# Substitutions in a minibinder against a LIM zinc-binding domain-containing protein

The target is a LIM zinc-binding domain-containing protein from Gnathostomata.

Target sequence: MTGRHLCRPCHNREKAKGLGKYICQRCHLVIDEQPLMFRNDAYHPDHFSCTHCGKELTAEARELKGELYCLPCHDKMGVPICGACRRPIEGRVVNALGKQWHVEHFVCAKCEKPFLGHRHYEKKGLAYCETHYNQLFGDVCYNCGRVIEGDVVSALNKAWCVNCFSCSTCNGKLTLKNKFVEFDMKPVCKRCYEKFPLELKKRLKKLSELAARKAHPKSVGLNSA

Starting binder sequence: GAKLIINIIKIAAKELGAKGQSIVLPQIKEIFKEMSIEELEQVKKELFEIANEAMKKYDPETEKERLELFFYQMNHYNAKKALKAKKAQ

Folding the sequences together gives this model.
């Protein structure tokens, strides 16, 4: 006891342990009666009440920042409520989709496997694992027909694997930094395009100009009615 | 009687989780209200002893033992309150 400076609660705790008694976690005084033991803490029985409403507590009590609450008051104080099970979250909280979740209850909307801290993908207010995000919303390579994993080349209003974006004539690989011309919805590198016959080049130029044109013939609606 | 309610409490302490205890505790409180002063004195004394023995074996790592101890201690407190209320009349 001598030679140390202890705060009042710490001093009382050491004194109580020497006497085989418990310290009330709420008032920090020695309990001289039969205590209530809740989790790892001791309480005077008449101190085992909700901090907010004063109601006597049961074994279902919740602890928040060292204070005790009944379930209704705990819910009302902005305690995180799991978006899946709608129960209070004690411990680690996942924040996603504008909601809060137990780690184990934040799951892929398609397969219901929990993410457990791993990466998730969000679309239209739902969370998906990588597999199901790609299956439902992934880009399909115009060349190979597979869902693209990794980097995507967006060209000609289509998606391409990096390795699949190549000249349709010579199969030389292309990047978006290369010069290319569209032919039949596929890229043609500048070198191959220059080898095209002049009449074909003229026709392709004409077709490109027509594709840019917008036409809304009013007579179409009258004939279909 | 006192013997019956103590046996009920012992069984409940071993079988009930937190939710079950919250349902049963009020029912036991109503039984205490109907007991005589002599019966309540006996219940209070026995629950005190039972709770003390459970505290010697208390293991904070075991939820079952924490709930069991809590149930004995809460019923002792409730019996004490019921006894005080009857003596005040």
């Amino acid at each position: 006891m001598t030679g140390r400076h202890l705060c009042r609660p710490c001093h009382n705790r050491e004194k109580a342990k020497g006497l085989g008694k418990y310290i009330c976690q709420r008032c920090h005084l020695v309990i001289d009666e039969q205590p209530l033991m809740f989790r790892n803490d001791a309480y005077h029985p008449d101190h085992f009440s909700c901090t907010h409403c004063g109601k006597e507590l049961t074994a279902e009590a919740r602890e928040l920042k060292g204070e005790l609450y009944c379930l209704p008051c705990h819910d009302k104080m902005g305690v995180p409520i799991c978006g899946a099970c709608r129960r209070p979250i004690e411990g680690r909280v996942v924040n996603a989709l504008g909601k809060q979740w137990h780690v184990e209850h934040f799951v892929c909307a398609k397969c219901e496997k929990p993410f457990l801290g791993h990466r998730h993908y969000e679309k239209k207010g739902l969370a998906y694992c990588e597999t199901h995000y790609n299956q439902l919303f992934g880009d399909v390579c115009y060349n190979c027909g597979r869902v693209i994993e990794g980097d995507v080349v967006s060209a000609l209003n289509k998606a391409w694997c990096v390795n699949c974006f190549s000249c349709s004539t010579c199969n030389g690989k292309l990047t978006l930094k290369n010069k290319f011309v569209e032919f039949d919805m596929k890229p043609v590198c500048k070198r191959c395009y220059e080898k095209f016959p002049l009449e074909l080049k003229k026709r392709l130029k004409k077709l490109s100009e027509l594709a840019a044109r917008k036409a809304h013939p009013k007579s179409v609606g009258l004939n279909s009615a | 009687g006192a013997k019956l309610i103590i046996n009920i409490i012992k069984i409940a302490a071993k079988e009930l989780g937190a939710k079950g205890q919250s349902i049963v505790l009020p029912q036991i409180k109503e039984i205490f209200k109907e007991m005589s002063i002599e019966e309540l004195e006996q219940v209070k004394k026995e629950l005190f002893e039972i709770a003390n023995e459970a505290m010697k074996k208390y293991d904070p790592e075991t939820e079952k033992e924490r709930l069991e101890l809590f149930f004995y201690q809460m019923n002792h407190y409730n019996a004490k309150k019921a006894l005080k209320a009857k003596k005040a009349q």

All structures and binding effects described here are computed predictions rather than measurements.

## Round 1: A51R+Y58L

Binder A51, in helix 3, only grazes target Q34, while the binder's loop residue Y58 hydrogen-bonds to the backbone of target R39. With A51R+Y58L, predicted affinity falls sharply, and the variant has no reliable placement on the target. Arginine may crowd Q34, and leucine lacks tyrosine's reach and hydroxyl, but the two effects cannot be separated. The starting design remains the incumbent, the best so far.

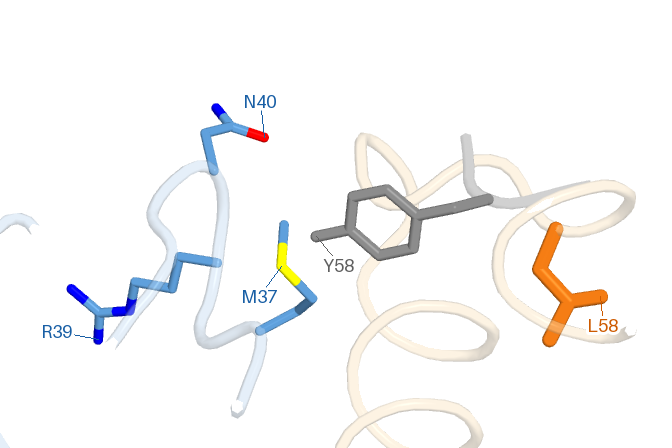
Y58L overlaid on the earlier pose near target M37, R39 and N40, with the old side chain gray, the new one orange and target residues blue. Each close-up shows one of several predicted models, with close polar atoms joined by dashes; the text counts only contacts that most of the models share.

## Round 2: P60V+Q73Y

Binder P60 sits in a loop, brushing target N40. Binder Q73, in helix 4, hydrogen-bonds to the backbone of target P35 and M37 and rests against L36 and M37. The pair is predicted to bind far worse and is dropped. Its binding mode is uncertain. A tyrosine ring probably cannot reproduce the amide's backbone bonds, though removing proline may also loosen the loop.

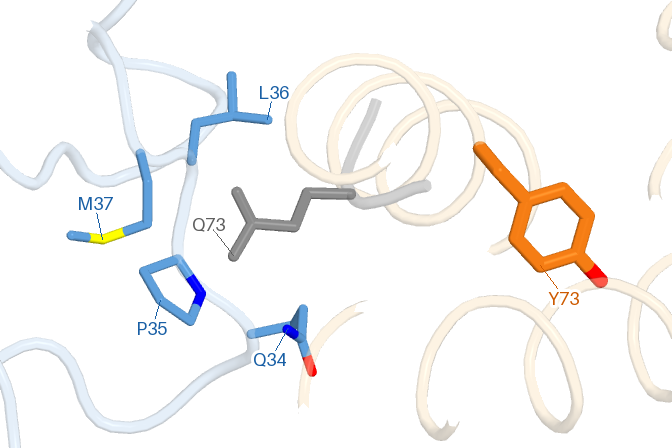
Q73Y laid onto the earlier pose, with target Q34, P35, L36 and M37.

## Round 3: R66Q+Q73N

Both substitutions shorten helix 4 side chains: binder R66, which lies against target R39, and the backbone-binding Q73. A much weaker binder is expected, so the incumbent stands. No dependable complex emerges. Asparagine keeps the amide but may fall short of the target backbone, and R66Q could add to the loss.

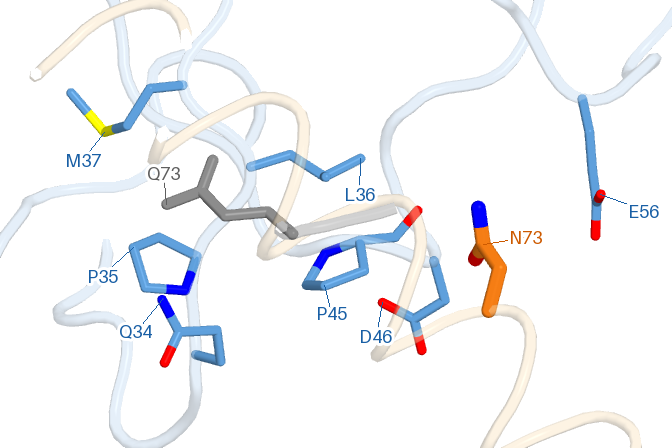
Q73N laid onto the earlier pose, with target Q34 through M37, P45, D46 and E56.

## Round 4: D59P

Binder D59, in the loop between helices 3 and 4, has no consistent contact with the target. Predicted affinity rises with proline, and D59P becomes the incumbent.

P59 also stays off the target, but its surroundings adjust. Binder A51 settles against target Q34, binder M55 moves from target P35 to M37, and binder Y58 loses its bond to the R39 backbone. Proline plausibly stiffens the loop in a shape that presents these residues well.

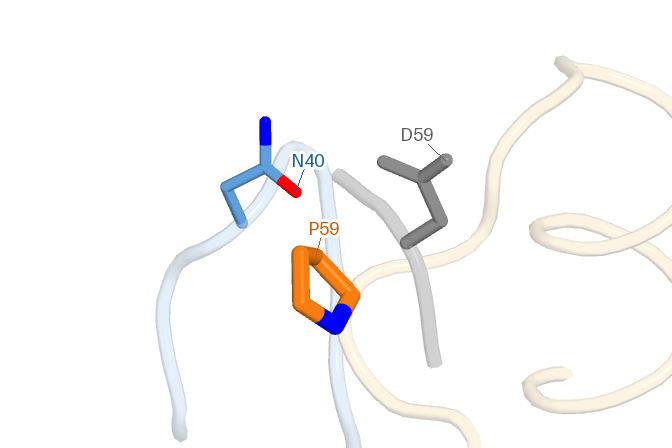
D59P in close-up, with target N40.

## Round 5: S22N+F48Y

Binder S22, in helix 2, hydrogen-bonds to target T58 and E60, and binder F48, in helix 3, leans on target Q34. The variant is predicted to bind much worse and is set aside. The model cannot place it with confidence. Both side chains grow, so crowding at either site is possible.

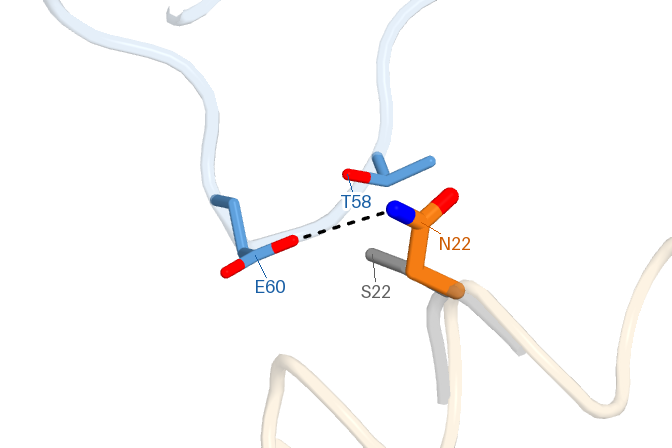
S22N beside target T58 and E60.

## Round 6: P59A

This substitution replaces the binder's loop proline, which has no steady target partner. Predicted affinity falls, and P59 is retained. Alanine makes no lasting contact either, while binder M55 and Y58 lose touch with target M37, and binder K19 with target E60. Since alanine also lacks aspartate's charge, the gain in round 4 probably owes something to proline's rigidity.

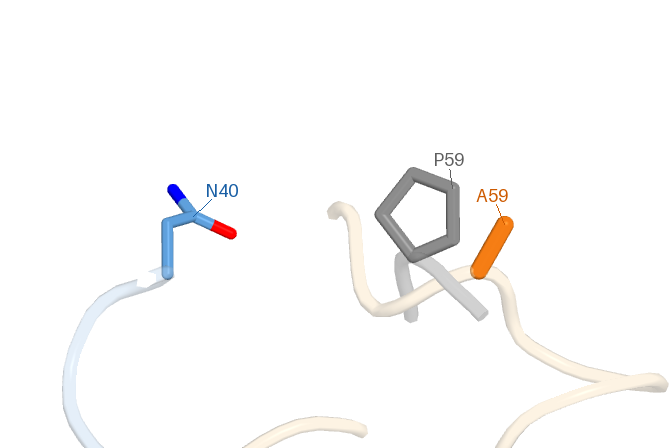
P59A in close-up, with target N40.

## Round 7: Q73Y+H76G

Binder Q73 bonds to the backbone of target P35 and M37 and touches Q34, L36 and M37. One turn along helix 4, binder H76 also touches target Q34. This combination is expected to be a far weaker binder and is discarded. Its position on the target is unresolved. Glycine may destabilize the helix, but the repeated losses point to Q73, even though it is never changed alone.

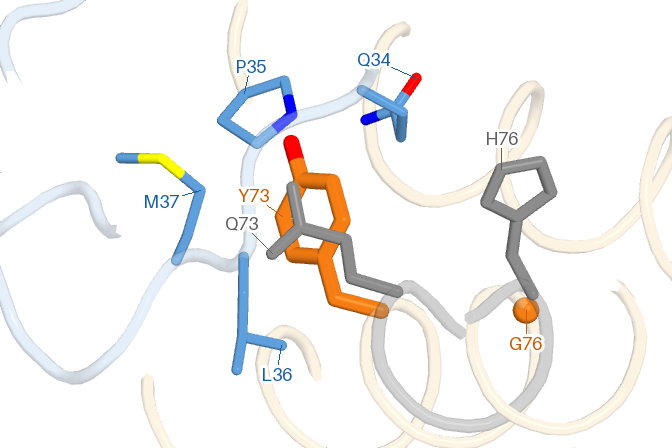
Q73Y+H76G, with target Q34, P35, L36 and M37.

## Round 8: Y77L+K81H

Further along helix 4, binder Y77 covers target P45 and D46, and binder K81 forms a salt bridge with target E56. Predicted affinity drops steeply, leaving the incumbent in place. No trustworthy pose is found. Leucine offers no flat ring to lay against proline, and histidine is shorter than lysine and mostly uncharged, so either could be responsible.

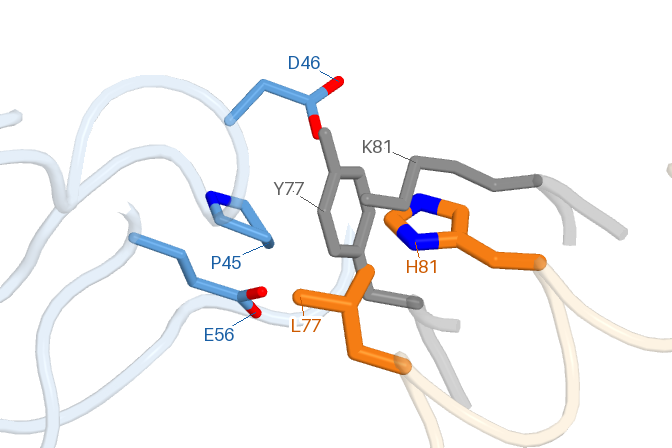
Y77L+K81H, with target P45, D46 and E56.

## Round 9: K29R+M55L

Binder K29, in helix 2, also pairs with target E56, while binder M55, in helix 3, lies against target Y22 and M37. The design is predicted to bind far worse and is not kept. It has no well-defined binding mode. Charge and hydrophobic character are preserved, which suggests that shape matters at one or both sites: arginine has a broader tip than lysine, and leucine is branched where methionine is flexible.

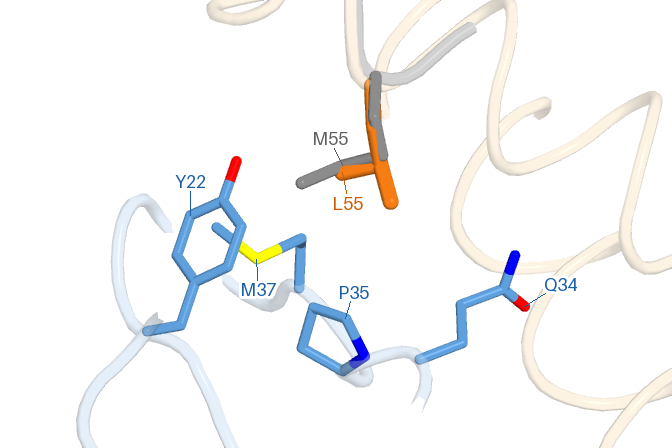
M55L, with target Y22, Q34, P35 and M37.

## Round 10: H76L

Binder H76 rests against target Q34. With leucine there, predicted affinity is essentially unchanged, and the incumbent keeps H76. Leucine maintains the Q34 contact, suggesting that the imidazole ring is dispensable. Binder Q73 loses its contact with target Q34, and binder K80 its salt bridge to target E33, at no evident net cost.

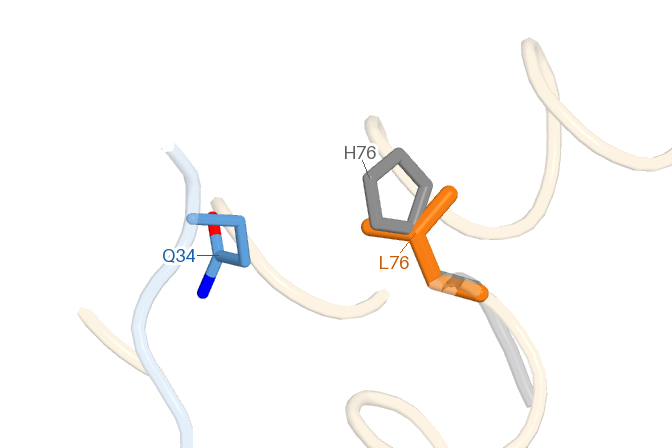
H76L beside target Q34.

## Round 11: S22A+L69Y

Binder S22 hydrogen-bonds to target T58 and E60, and binder L69, in helix 4, sits against target M37. The variant is expected to be a weaker binder and is dropped.

A22 still touches T58 and E60, without the hydrogen bonds. Y69 finds no stable partner, the pose shifts, and binder Q73 slips away from target Q34. A poor fit of the larger ring beside M37 is a plausible cause, although this round does not isolate it.

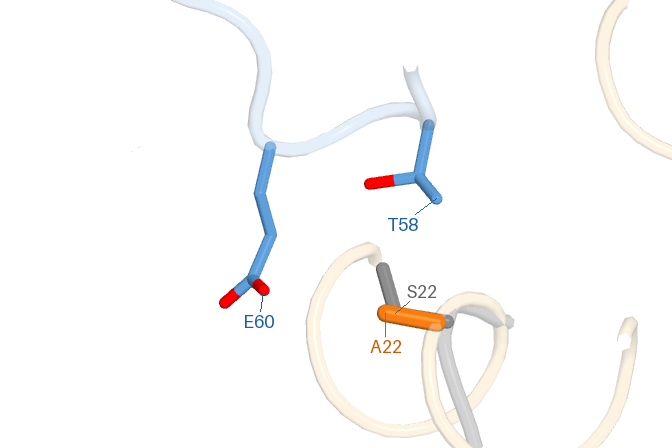
S22A beside target T58 and E60.

## Round 12: F48D+M74K

Charged residues replace two hydrophobic ones: binder F48, against target Q34, and binder M74, in helix 4 against target L36. The pair is predicted to bind better, and both substitutions enter the incumbent.

Binder D48 hydrogen-bonds to target Q34, as binder N52 and Q73 now do too. K74 keeps the L36 contact and adds a salt bridge to target E56 and a hydrogen bond to the L57 backbone. Lysine seems to suit this spot because its hydrocarbon stem can stand in for methionine while its amine reaches polar partners. The gain cannot be assigned to either substitution alone.

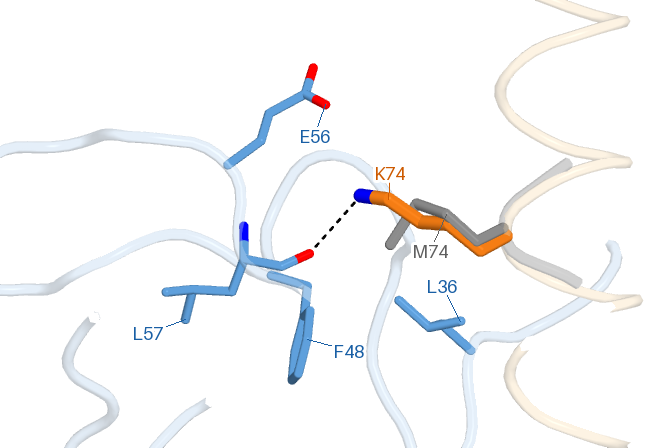
M74K, with target L36, F48, E56 and L57.

## Round 13: A51I

Binder A51 lies against target Q34, between binder D48 and N52 on helix 3. Isoleucine makes predicted affinity fall sharply, so alanine stays. I51 still touches Q34, but binder Q73 loses its hydrogen bond and packing there, and binder K74 loses contact with target L36. The branched side chain probably crowds the polar network around Q34, consistent with the loss that accompanies arginine in round 1.

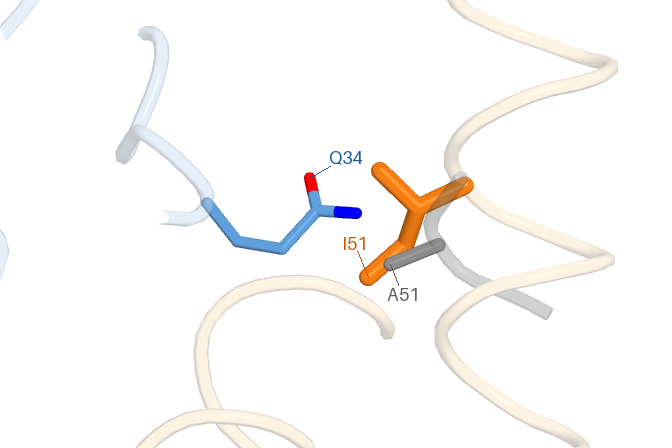
A51I beside target Q34.

## Round 14: L25Q+K81M

Binder L25, in helix 2, makes only glancing contact with target T58, and binder K81 pairs with target E56. This variant is expected to be a much weaker binder and is rejected. It cannot be positioned reliably. As in round 8, the charge at position 81 is lost, though a polar residue at position 25 might also disturb the binder's own packing.

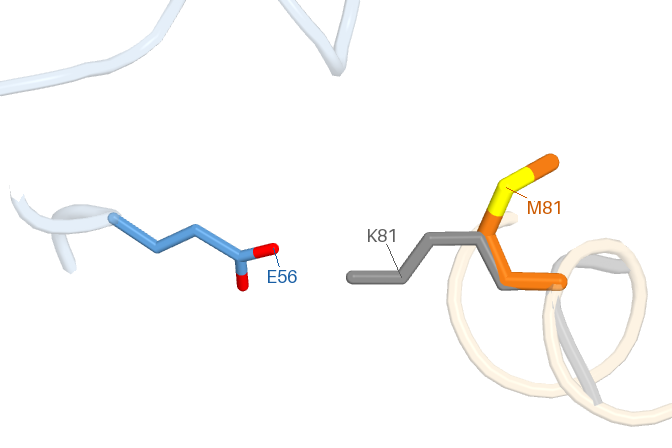
K81M laid onto the earlier pose, with target E56.

## Round 15: G17D+K74M

Binder G17 lies in a loop without steady target contact. Binder K74 engages target L36, E56 and the L57 backbone. The design is predicted to bind far worse, and the incumbent holds.

M74 retains only the L36 contact, and D17 gains no partner. Losing the amine's interactions is a likely cause and fits round 12, but replacing a loop glycine may also strain the binder.

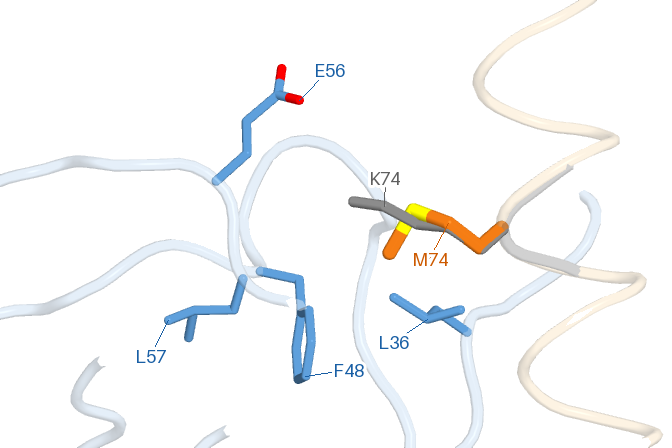
K74M, with target L36, F48, E56 and L57.

## Round 16: S22A+N52D

Binder S22 hydrogen-bonds to target T58 and E60, and binder N52 to target Q34. Predicted affinity rises, and both substitutions are carried forward.

A22 nestles against T58 and E60, while D52 keeps the bond to Q34, perhaps strengthening it as a charged acceptor. Neither can be credited alone. The serine's hydrogen bonds appear dispensable, which makes L69Y the likelier source of the loss in round 11.

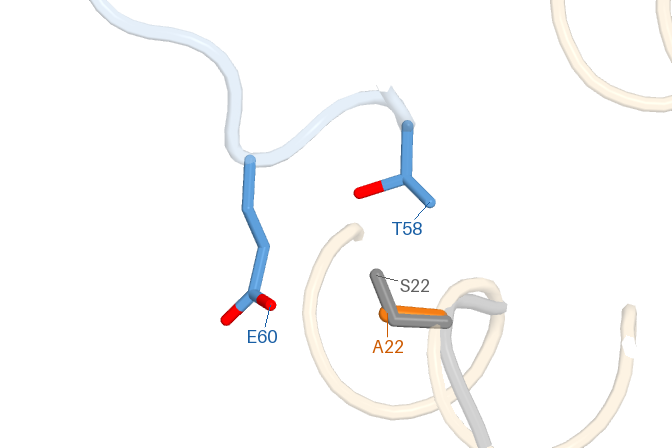
S22A, with target T58 and E60.

## Round 17: I6V+G20E

Neither binder I6, in helix 1, nor binder G20, in helix 2, contacts the target consistently. A far weaker binder is expected, and the incumbent is unchanged. The new residues also stay off the target, and binder A22 loses its contact with target E60. That small change hardly explains so large a loss, which may arise within the binder's fold.

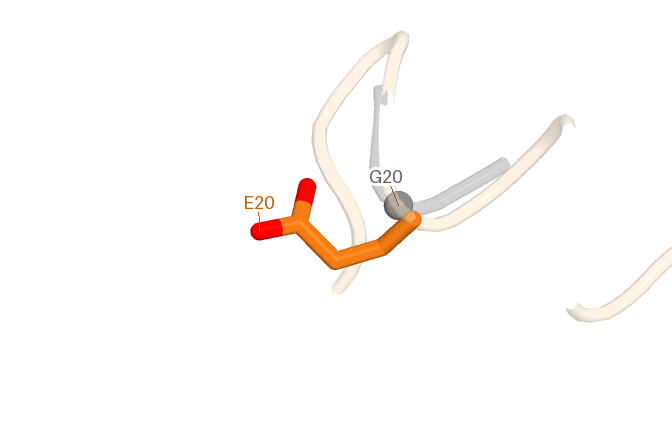
G20E, with no target residue close enough to be drawn.

## The best design

The round 16 design, carrying S22A+F48D+N52D+D59P+M74K, is the best overall and is predicted to bind far better than the starting design.

Final binder sequence: GAKLIINIIKIAAKELGAKGQAIVLPQIKEIFKEMSIEELEQVKKELDEIADEAMKKYPPETEKERLELFFYQKNHYNAKKALKAKKAQ

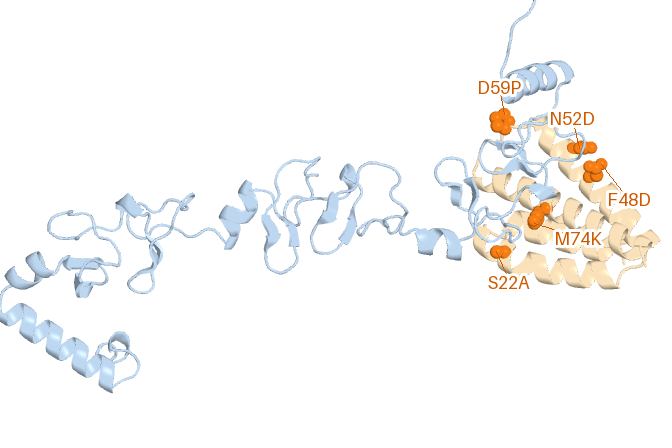
The final complex, with the target pale blue, the binder pale orange and side chains that differ from the start as orange spheres.

## What the predictions favor

The predictions favor an interface centered on binder helix 4. Glutamine at position 73 bonds to the backbone of target P35 and M37, beside the target's short L36–F38 strand. Binder F70, never varied, supplies an aromatic ring against target L36, F38, F48, T58 and A59. Binder M55, Y58 and L69 provide hydrophobic cover for target M37, binder Y58 and R66 bond to the target R39 backbone, and binder Y77 lies over target P45 and D46.

Two polar sites complete the interface. Target E56 favors long, positively charged side chains, here binder K29, K74 and K81. Target Q34 favors hydrogen-bonding partners, here binder D48, D52 and Q73, with a small alanine at position 51. Binder position 76 accepts histidine or leucine, alanine suffices at position 22, and proline is preferred at loop position 59.

The clearest things to avoid are bulk at binder position 51 and loss of P59, each tested alone. Paired substitutions also argue, less directly, against replacing Q73, removing the charge from K74 or K81, and putting tyrosine at position 69. Even conservative swaps and changes away from the interface can accompany large predicted losses.